# Reading a minibinder interface, side chain by side chain

The surface covered by this binder, on an IrrE N-terminal-like domain-containing protein from Actinomycetes, combined an exposed strand edge, a hydrophobic sheet face and neighbouring helices. The 68-residue starting design laid its third strand along that edge and rested its helix across the hydrophobic face.

Target sequence: MGDGPIKDMFELLHVAKGVDVISMKVPETEHGLSMCDPDSGRVVIAVATTPHPMRQRSSIAHELGHLLAGDLDQAEPLTPGERSPAEIRADAFARHLLLPLNAIRRRFVADRTSAKVSLTDLSDLVQEFEVSAHIAVTQLRTLKLIDTDTCSAWSTRSVANLATTFGWGSQYSALAADSSVPRAPQALMARAVEGYHRGVLGINELAAWYGRDPSELEAELGAPRPLAEIDDWDDDAPLFPDGELGDIPS

Starting binder sequence: MKVRVERTGRDLYSVYVELPGMRRPHRFLFRVHFADLGESDDAREARAKRFIAEAARMFALLVWPFPS

All structures and binding effects described here were computational predictions, with no experimental measurements behind them. Each trial was built from, and compared with, the best design up to that point, called the parent sequence.

## 1. E18D

E18D left predicted affinity about the same. Neither glutamate nor the shorter aspartate made steady contact with the target from this spot in the binder's second strand. The change was not kept.

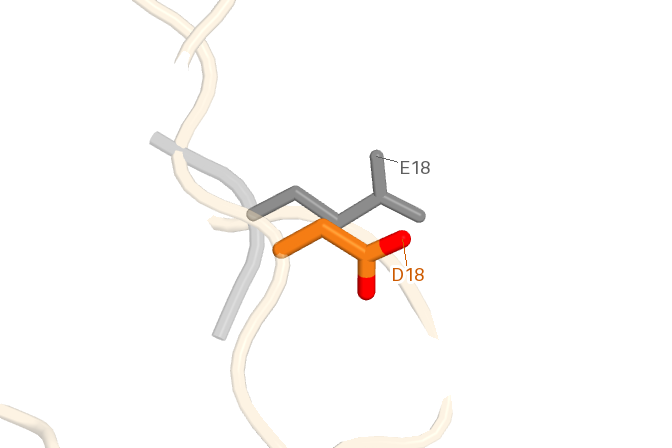
The E18D site, with the old side chain gray and the new one orange; target residues, blue in close-ups, were too distant to draw. These views use one predicted model apiece and draw its polar contacts as dashes; the text counts only contacts that most of the models share.

## 2. L37D and M58L

With L37D and M58L, the modelled interaction was essentially unchanged. Binder loop position 37 had no steady contact before or after. In the helix, Leu58 preserved methionine's hydrophobic contacts with target Leu188 and Trp209 but no longer reached Ile22. The parent sequence stayed.

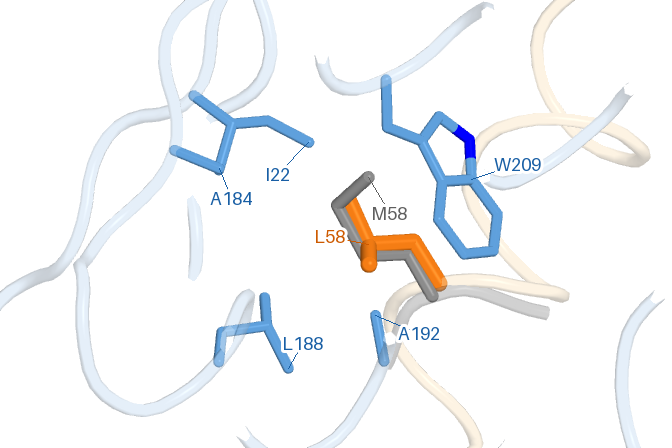
M58L beside target Ile22, Leu188 and Trp209.

## 3. V3W and E45K

Pairing V3W with E45K made little difference to predicted affinity, and neither was retained. The binder shifted, and the large new ring on its first strand met target Trp233, while helix position 45 remained out of contact. An added aromatic contact did not guarantee a benefit.

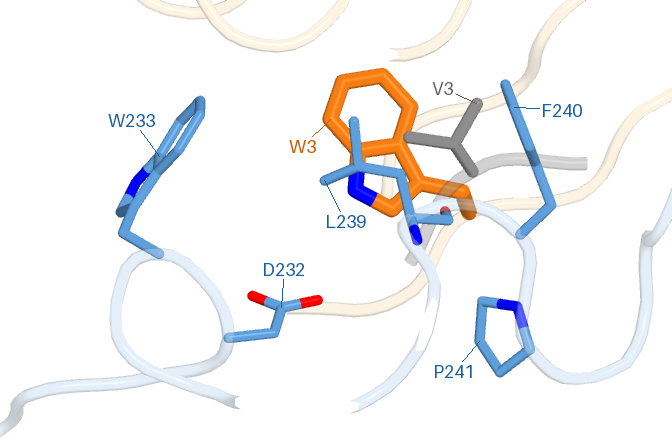
V3W near target Trp233, Leu239 and Phe240.

## 4. R31K

The modelled interaction held steady after R31K. On the binder's third strand, arginine had formed salt bridges with target Asp71 and Glu87 and leaned against His66. Lysine traded these for contact with target Leu72 but retained the backbone hydrogen bond to Ser34, which may have mattered more. Arginine remained in the parent sequence.

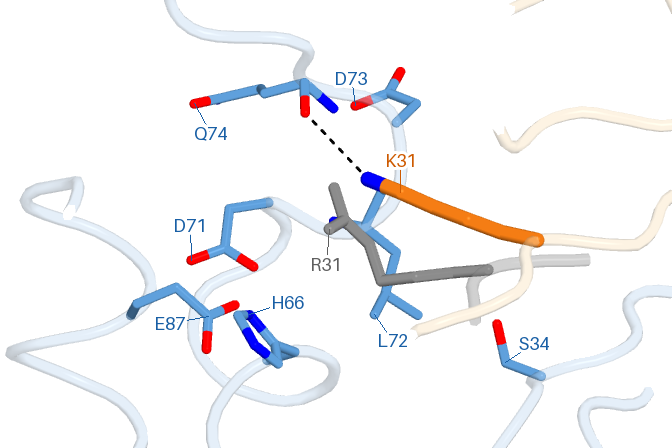
R31K among target Ser34, His66, Asp71, Leu72 and Glu87.

## 5. F34I

F34I gave higher predicted affinity. At the end of the binder's third strand, phenylalanine had only grazed target Glu30, His31 and Gly32. Isoleucine settled against Glu30, and neighbouring binder Ala35 gained a backbone hydrogen bond with target Thr29. Beta-branched residues favor extended backbones, so isoleucine may have helped the strand pairing continue. This variant became the parent sequence.

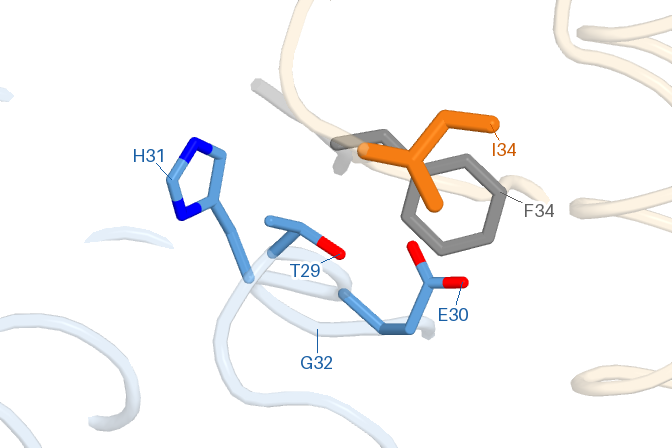
F34I alongside target Thr29, Glu30, His31 and Gly32.

## 6. E18R

Reversing a charge with E18R had no clear effect on predicted affinity. Arginine reached from the second strand to target Trp233, whereas glutamate had lacked a steady partner. The binder also shifted, bringing its Leu12 against target Gln74 and Ala75. The parent sequence still carried only F34I.

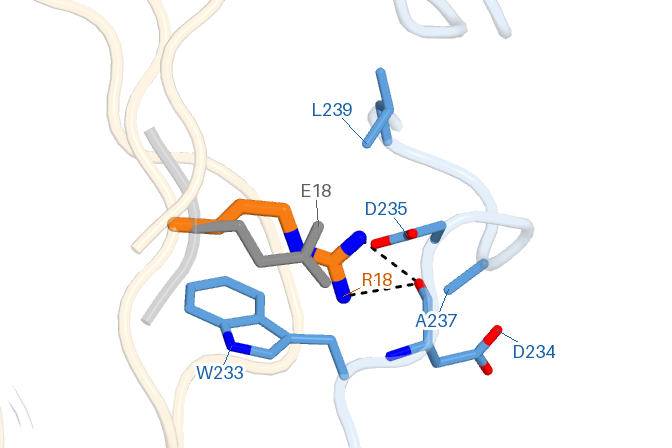
E18R near target Trp233, Asp234 and Asp235.

## 7. F30A and A35D

Together, F30A and A35D left the modelled interaction about as strong as before and were set aside. In a shifted pose, binder Ala30 on the third strand touched target Met35 but lost phenylalanine's contact with Leu33. In the following loop, binder Asp35 added a hydrogen bond to target His31. Either both changes were tolerated or their effects cancelled.

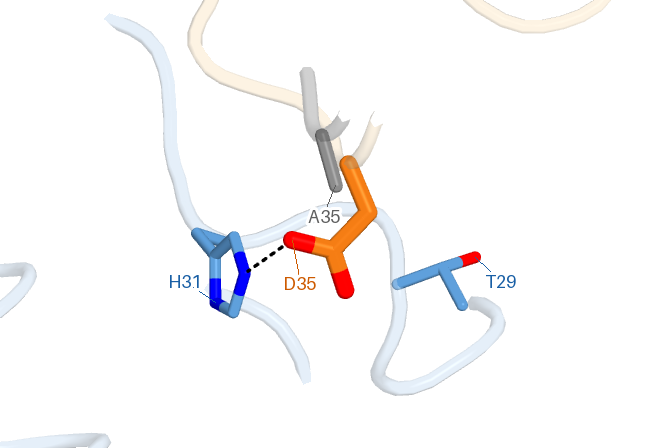
A35D with target Thr29 and His31.

## 8. H33S

Predicted affinity stayed level with H33S, which was not adopted. The binder moved, and serine gave up histidine's packing against target His31 and His62. It still hydrogen-bonded to target Glu63 and paired with the backbone of His31 and Gly32, suggesting that this third-strand position could do without a ring.

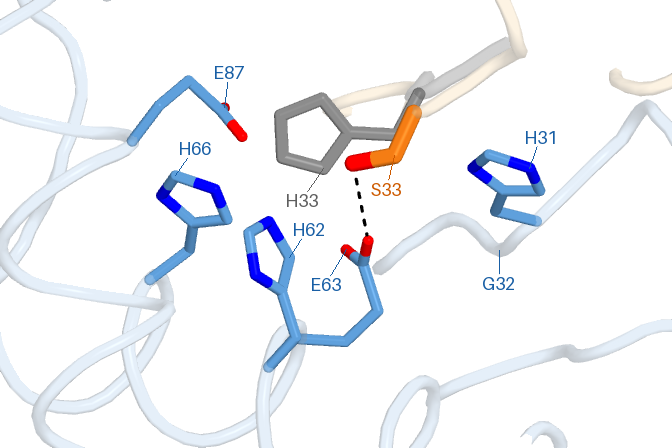
H33S amid target His31, Gly32, His62 and Glu63.

## 9. E18R and F30S

The modelled interaction got stronger with E18R and F30S. Binder Ser30 lost phenylalanine's contact with target Leu33, kept Met35 and added a hydrogen bond to the backbone of Ser34. As the pose shifted, binder Arg18 met target Ile230, and binder Arg10 and Leu12 engaged the target loop containing Gln74, Ala75 and Leu78.

Since E18R alone had made no clear difference, serine probably contributed, perhaps by fastening the paired strands with its hydroxyl group. Whether it needed Arg18 was not tested. Both changes joined F34I in the parent sequence.

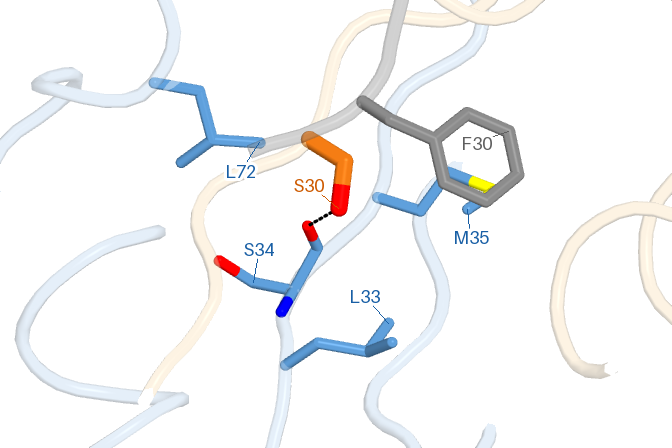
F30S beside target Leu33, Ser34 and Met35.

## 10. S30L and F59W

Predicted affinity was lower with S30L and F59W, so both were dropped. Binder Leu30 could not make serine's side-chain hydrogen bond to target Ser34. On the helix, Trp59 gained target Ile22 and kept Met35 and Val44, but lost phenylalanine's contacts with Cys36, Asp37, Arg42 and Val43. The missing hydroxyl, the larger ring or both could have been responsible.

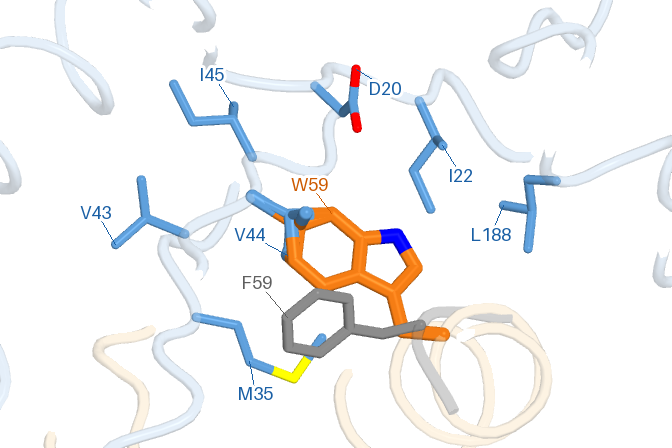
F59W near target Ile22, Met35, Val43 and Val44.

## 11. L62E and W64L

L62E plus W64L produced much the same predicted affinity, leaving the parent sequence in place. Near the end of the binder helix, Glu62 formed a salt bridge with target Arg42 but also sat near negatively charged Asp20, so attraction and repulsion may have balanced. Binder loop position 64 hydrogen-bonded to target Arg191 through its backbone with either side chain.

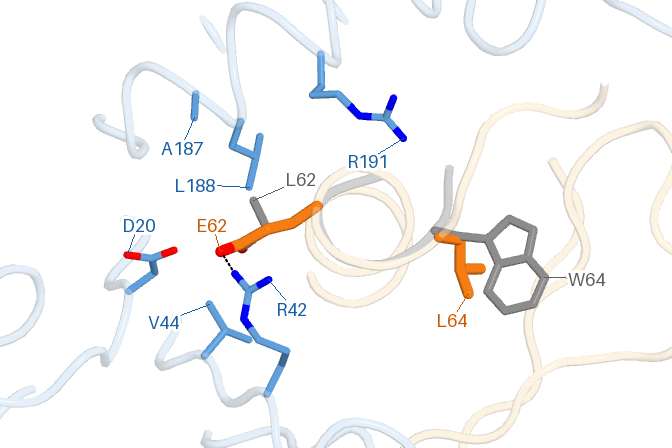
L62E and W64L with target Asp20, Arg42, Leu188 and Arg191.

## 12. E6A and R24K

After E6A and R24K, the modelled interaction was neither clearly stronger nor weaker. Binder Ala6 brushed target Leu239 from the first strand, where glutamate had made no steady contact, and loop residue Lys24 lost arginine's contact with target Pro241. Both positions appeared peripheral, and neither change was kept.

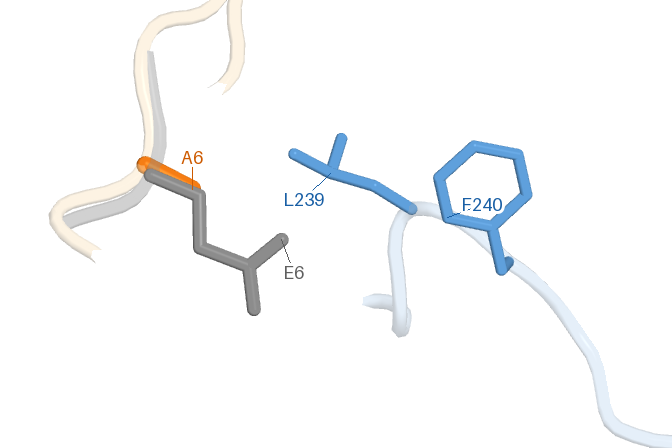
E6A near target Leu239 and Phe240.

## 13. Y16Q

Y16Q did not appreciably alter predicted affinity and was left behind. On the binder's second strand, tyrosine had only skimmed target Trp233 and Leu239, and glutamine just reached Trp233. The ring probably had little packing to lose.

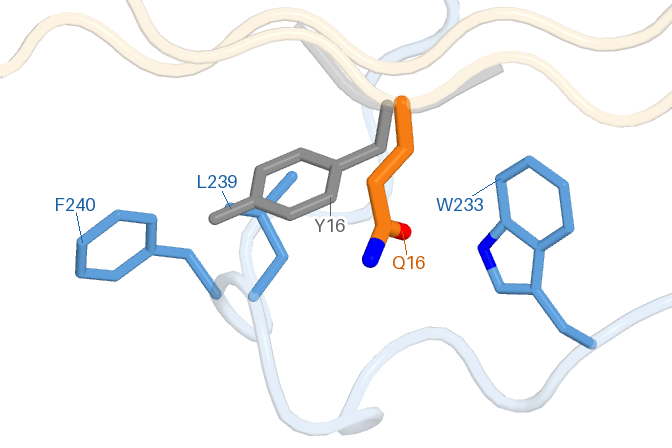
Y16Q with target Trp233, Leu239 and Phe240.

## 14. H26F and F59S

Combining H26F with F59S weakened the modelled interaction. On the third strand, binder Phe26 lost histidine's faint contact with target Asp37. Binder Ser59 retained only target Val44 from the broad patch that phenylalanine had covered, and the pose shifted. Removing so much hydrophobic surface seemed the likelier cause, although the changes were not separated. Both were discarded.

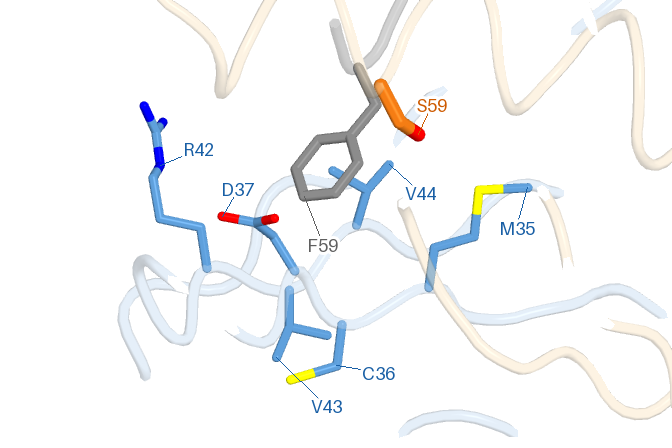
F59S facing target Met35, Arg42, Val43 and Val44.

## 15. S30Y and E54L

S30Y with E54L gave far lower predicted affinity, and the parent sequence stood. Binder Tyr30 lay against target Met35 and Asp37 without serine's hydrogen bond to Ser34, while binder Arg10 and Leu12 lost their target loop contacts. On the helix, Leu54 touched target Met24 just as glutamate had. Tyrosine may have disturbed the fit that serine allowed, but a cost from E54L could not be excluded.

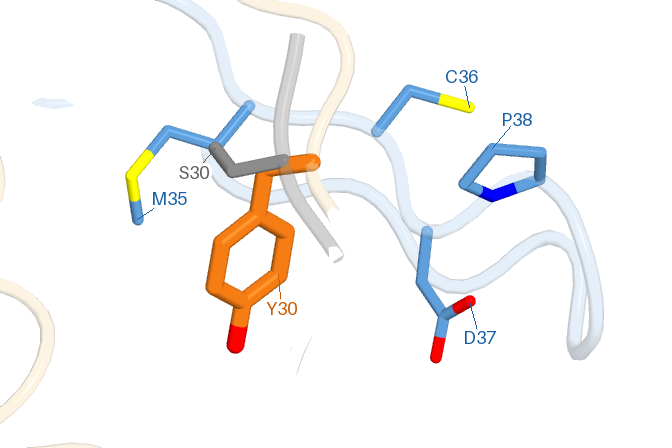
S30Y near target Met35, Cys36, Asp37 and Pro38, with the old binder overlaid on the new pose.

## 16. R47P

The modelled interaction got weaker with R47P, which was rejected. From the binder helix, arginine had hydrogen-bonded to target Thr29 and formed a salt bridge with Glu30; proline merely rested against Glu28. The backbone bond between binder His33 and target His31 also disappeared. Lost polar contacts and proline's tendency to disrupt helices were both plausible causes.

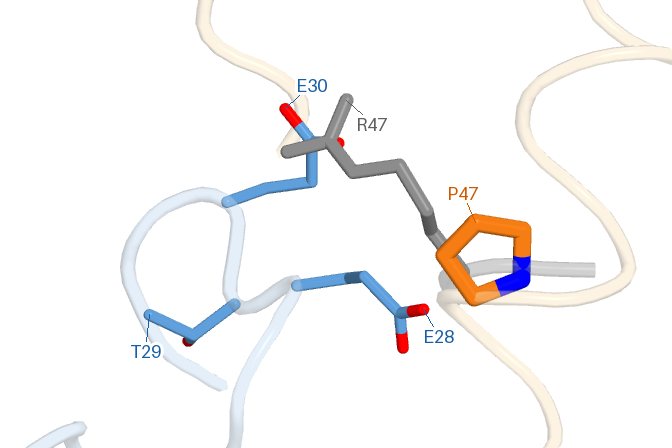
R47P beside target Glu28, Thr29 and Glu30.

## 17. A35S

With A35S, predicted affinity was comparable to that of the parent sequence. Serine preserved this binder loop's backbone bond to target Thr29 and exchanged alanine's packing against His31 for a hydrogen bond. The trade appeared roughly even, and alanine stayed.

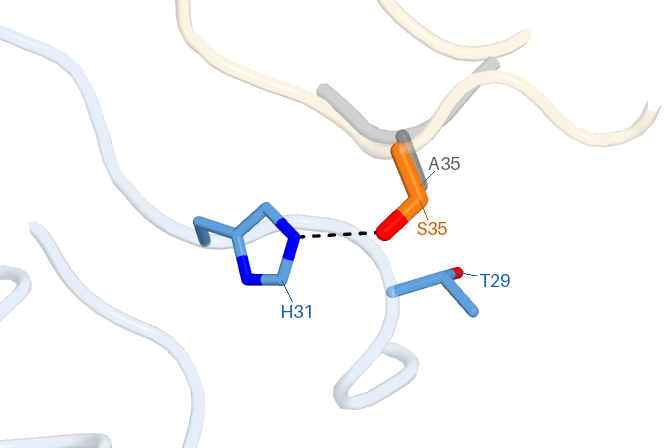
A35S next to target Thr29 and His31.

## 18. H26N and L37F

H26N and L37F made the modelled interaction far weaker and were not retained. Binder position 26 went from grazing target Asp37 to contacting Trp233 and Leu239. Binder position 37, once lightly touching target Thr29, now lay against Gly81 and Arg83, with a backbone bond to Gly81. In the shifted pose, however, binder Phe28 lost target Met35 and Asp37. The new contacts may have come at the central strand's expense, though neither change could be singled out.

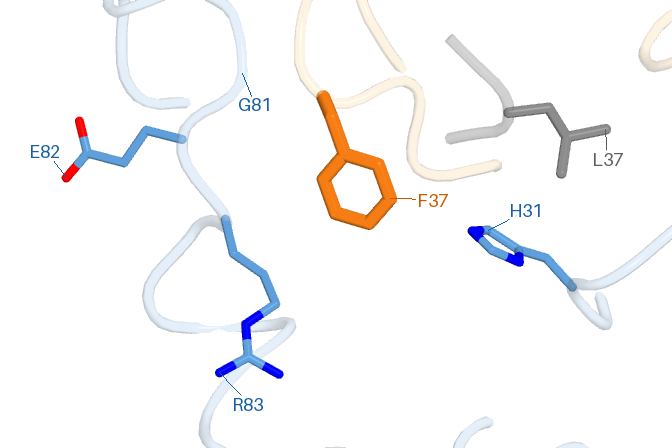
L37F near target His31, Gly81, Glu82 and Arg83, with the old binder overlaid on the new pose.

## The best design and what this target wants

The best design came from trial 9 and carried E18R, F30S and F34I. Its predicted affinity was far higher than that of the starting binder.

Final binder sequence: MKVRVERTGRDLYSVYVRLPGMRRPHRFLSRVHIADLGESDDAREARAKRFIAEAARMFALLVWPFPS

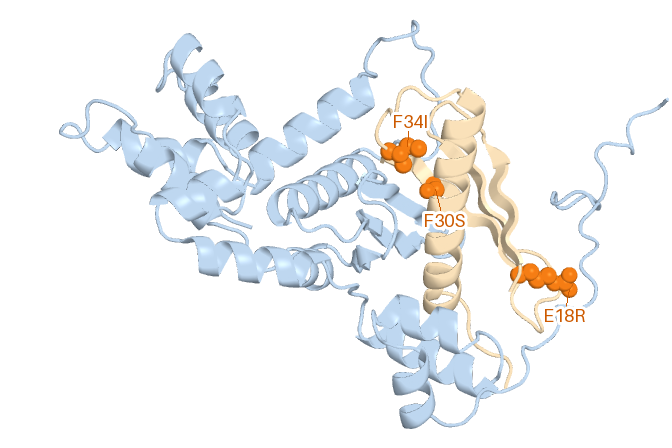
The whole final complex, with the target pale blue, the binder pale orange and side chains that differ from the start as orange spheres.

The predictions favored a binder whose residues 29 to 35 paired, backbone to backbone, with the target edge from Cys36 back to Thr29. Along that binder stretch, they preferred beta-branched isoleucine to phenylalanine at 34 and, in the company of Arg18, a small hydrogen-bonding serine at 30. Positions 31, 33 and 35 tolerated replacements that preserved their backbone bonds.

The binder helix supplied the hydrophobic half of the interface. Its Phe51 and Phe59 covered the target sheet, while its Met58 and Leu61 met the target helices around Trp209. Beyond the helix, binder Phe66 lay along target Arg191 and Arg198. Of these binder positions, only 58 and 59 were varied: leucine was tolerated at 58, and the paired changes pointed toward keeping phenylalanine at 59. At binder position 47, the predictions favored keeping the arginine that reached target Thr29 and Glu30.

The predictions argued against proline at 47 and, less certainly because these changes came in pairs, against bulky residues at 30, tryptophan or serine at 59, and H26N with L37F. Extra contacts at the rim generally brought no predicted gain by themselves, so the favored design kept the strand closely paired and the hydrophobic face well covered.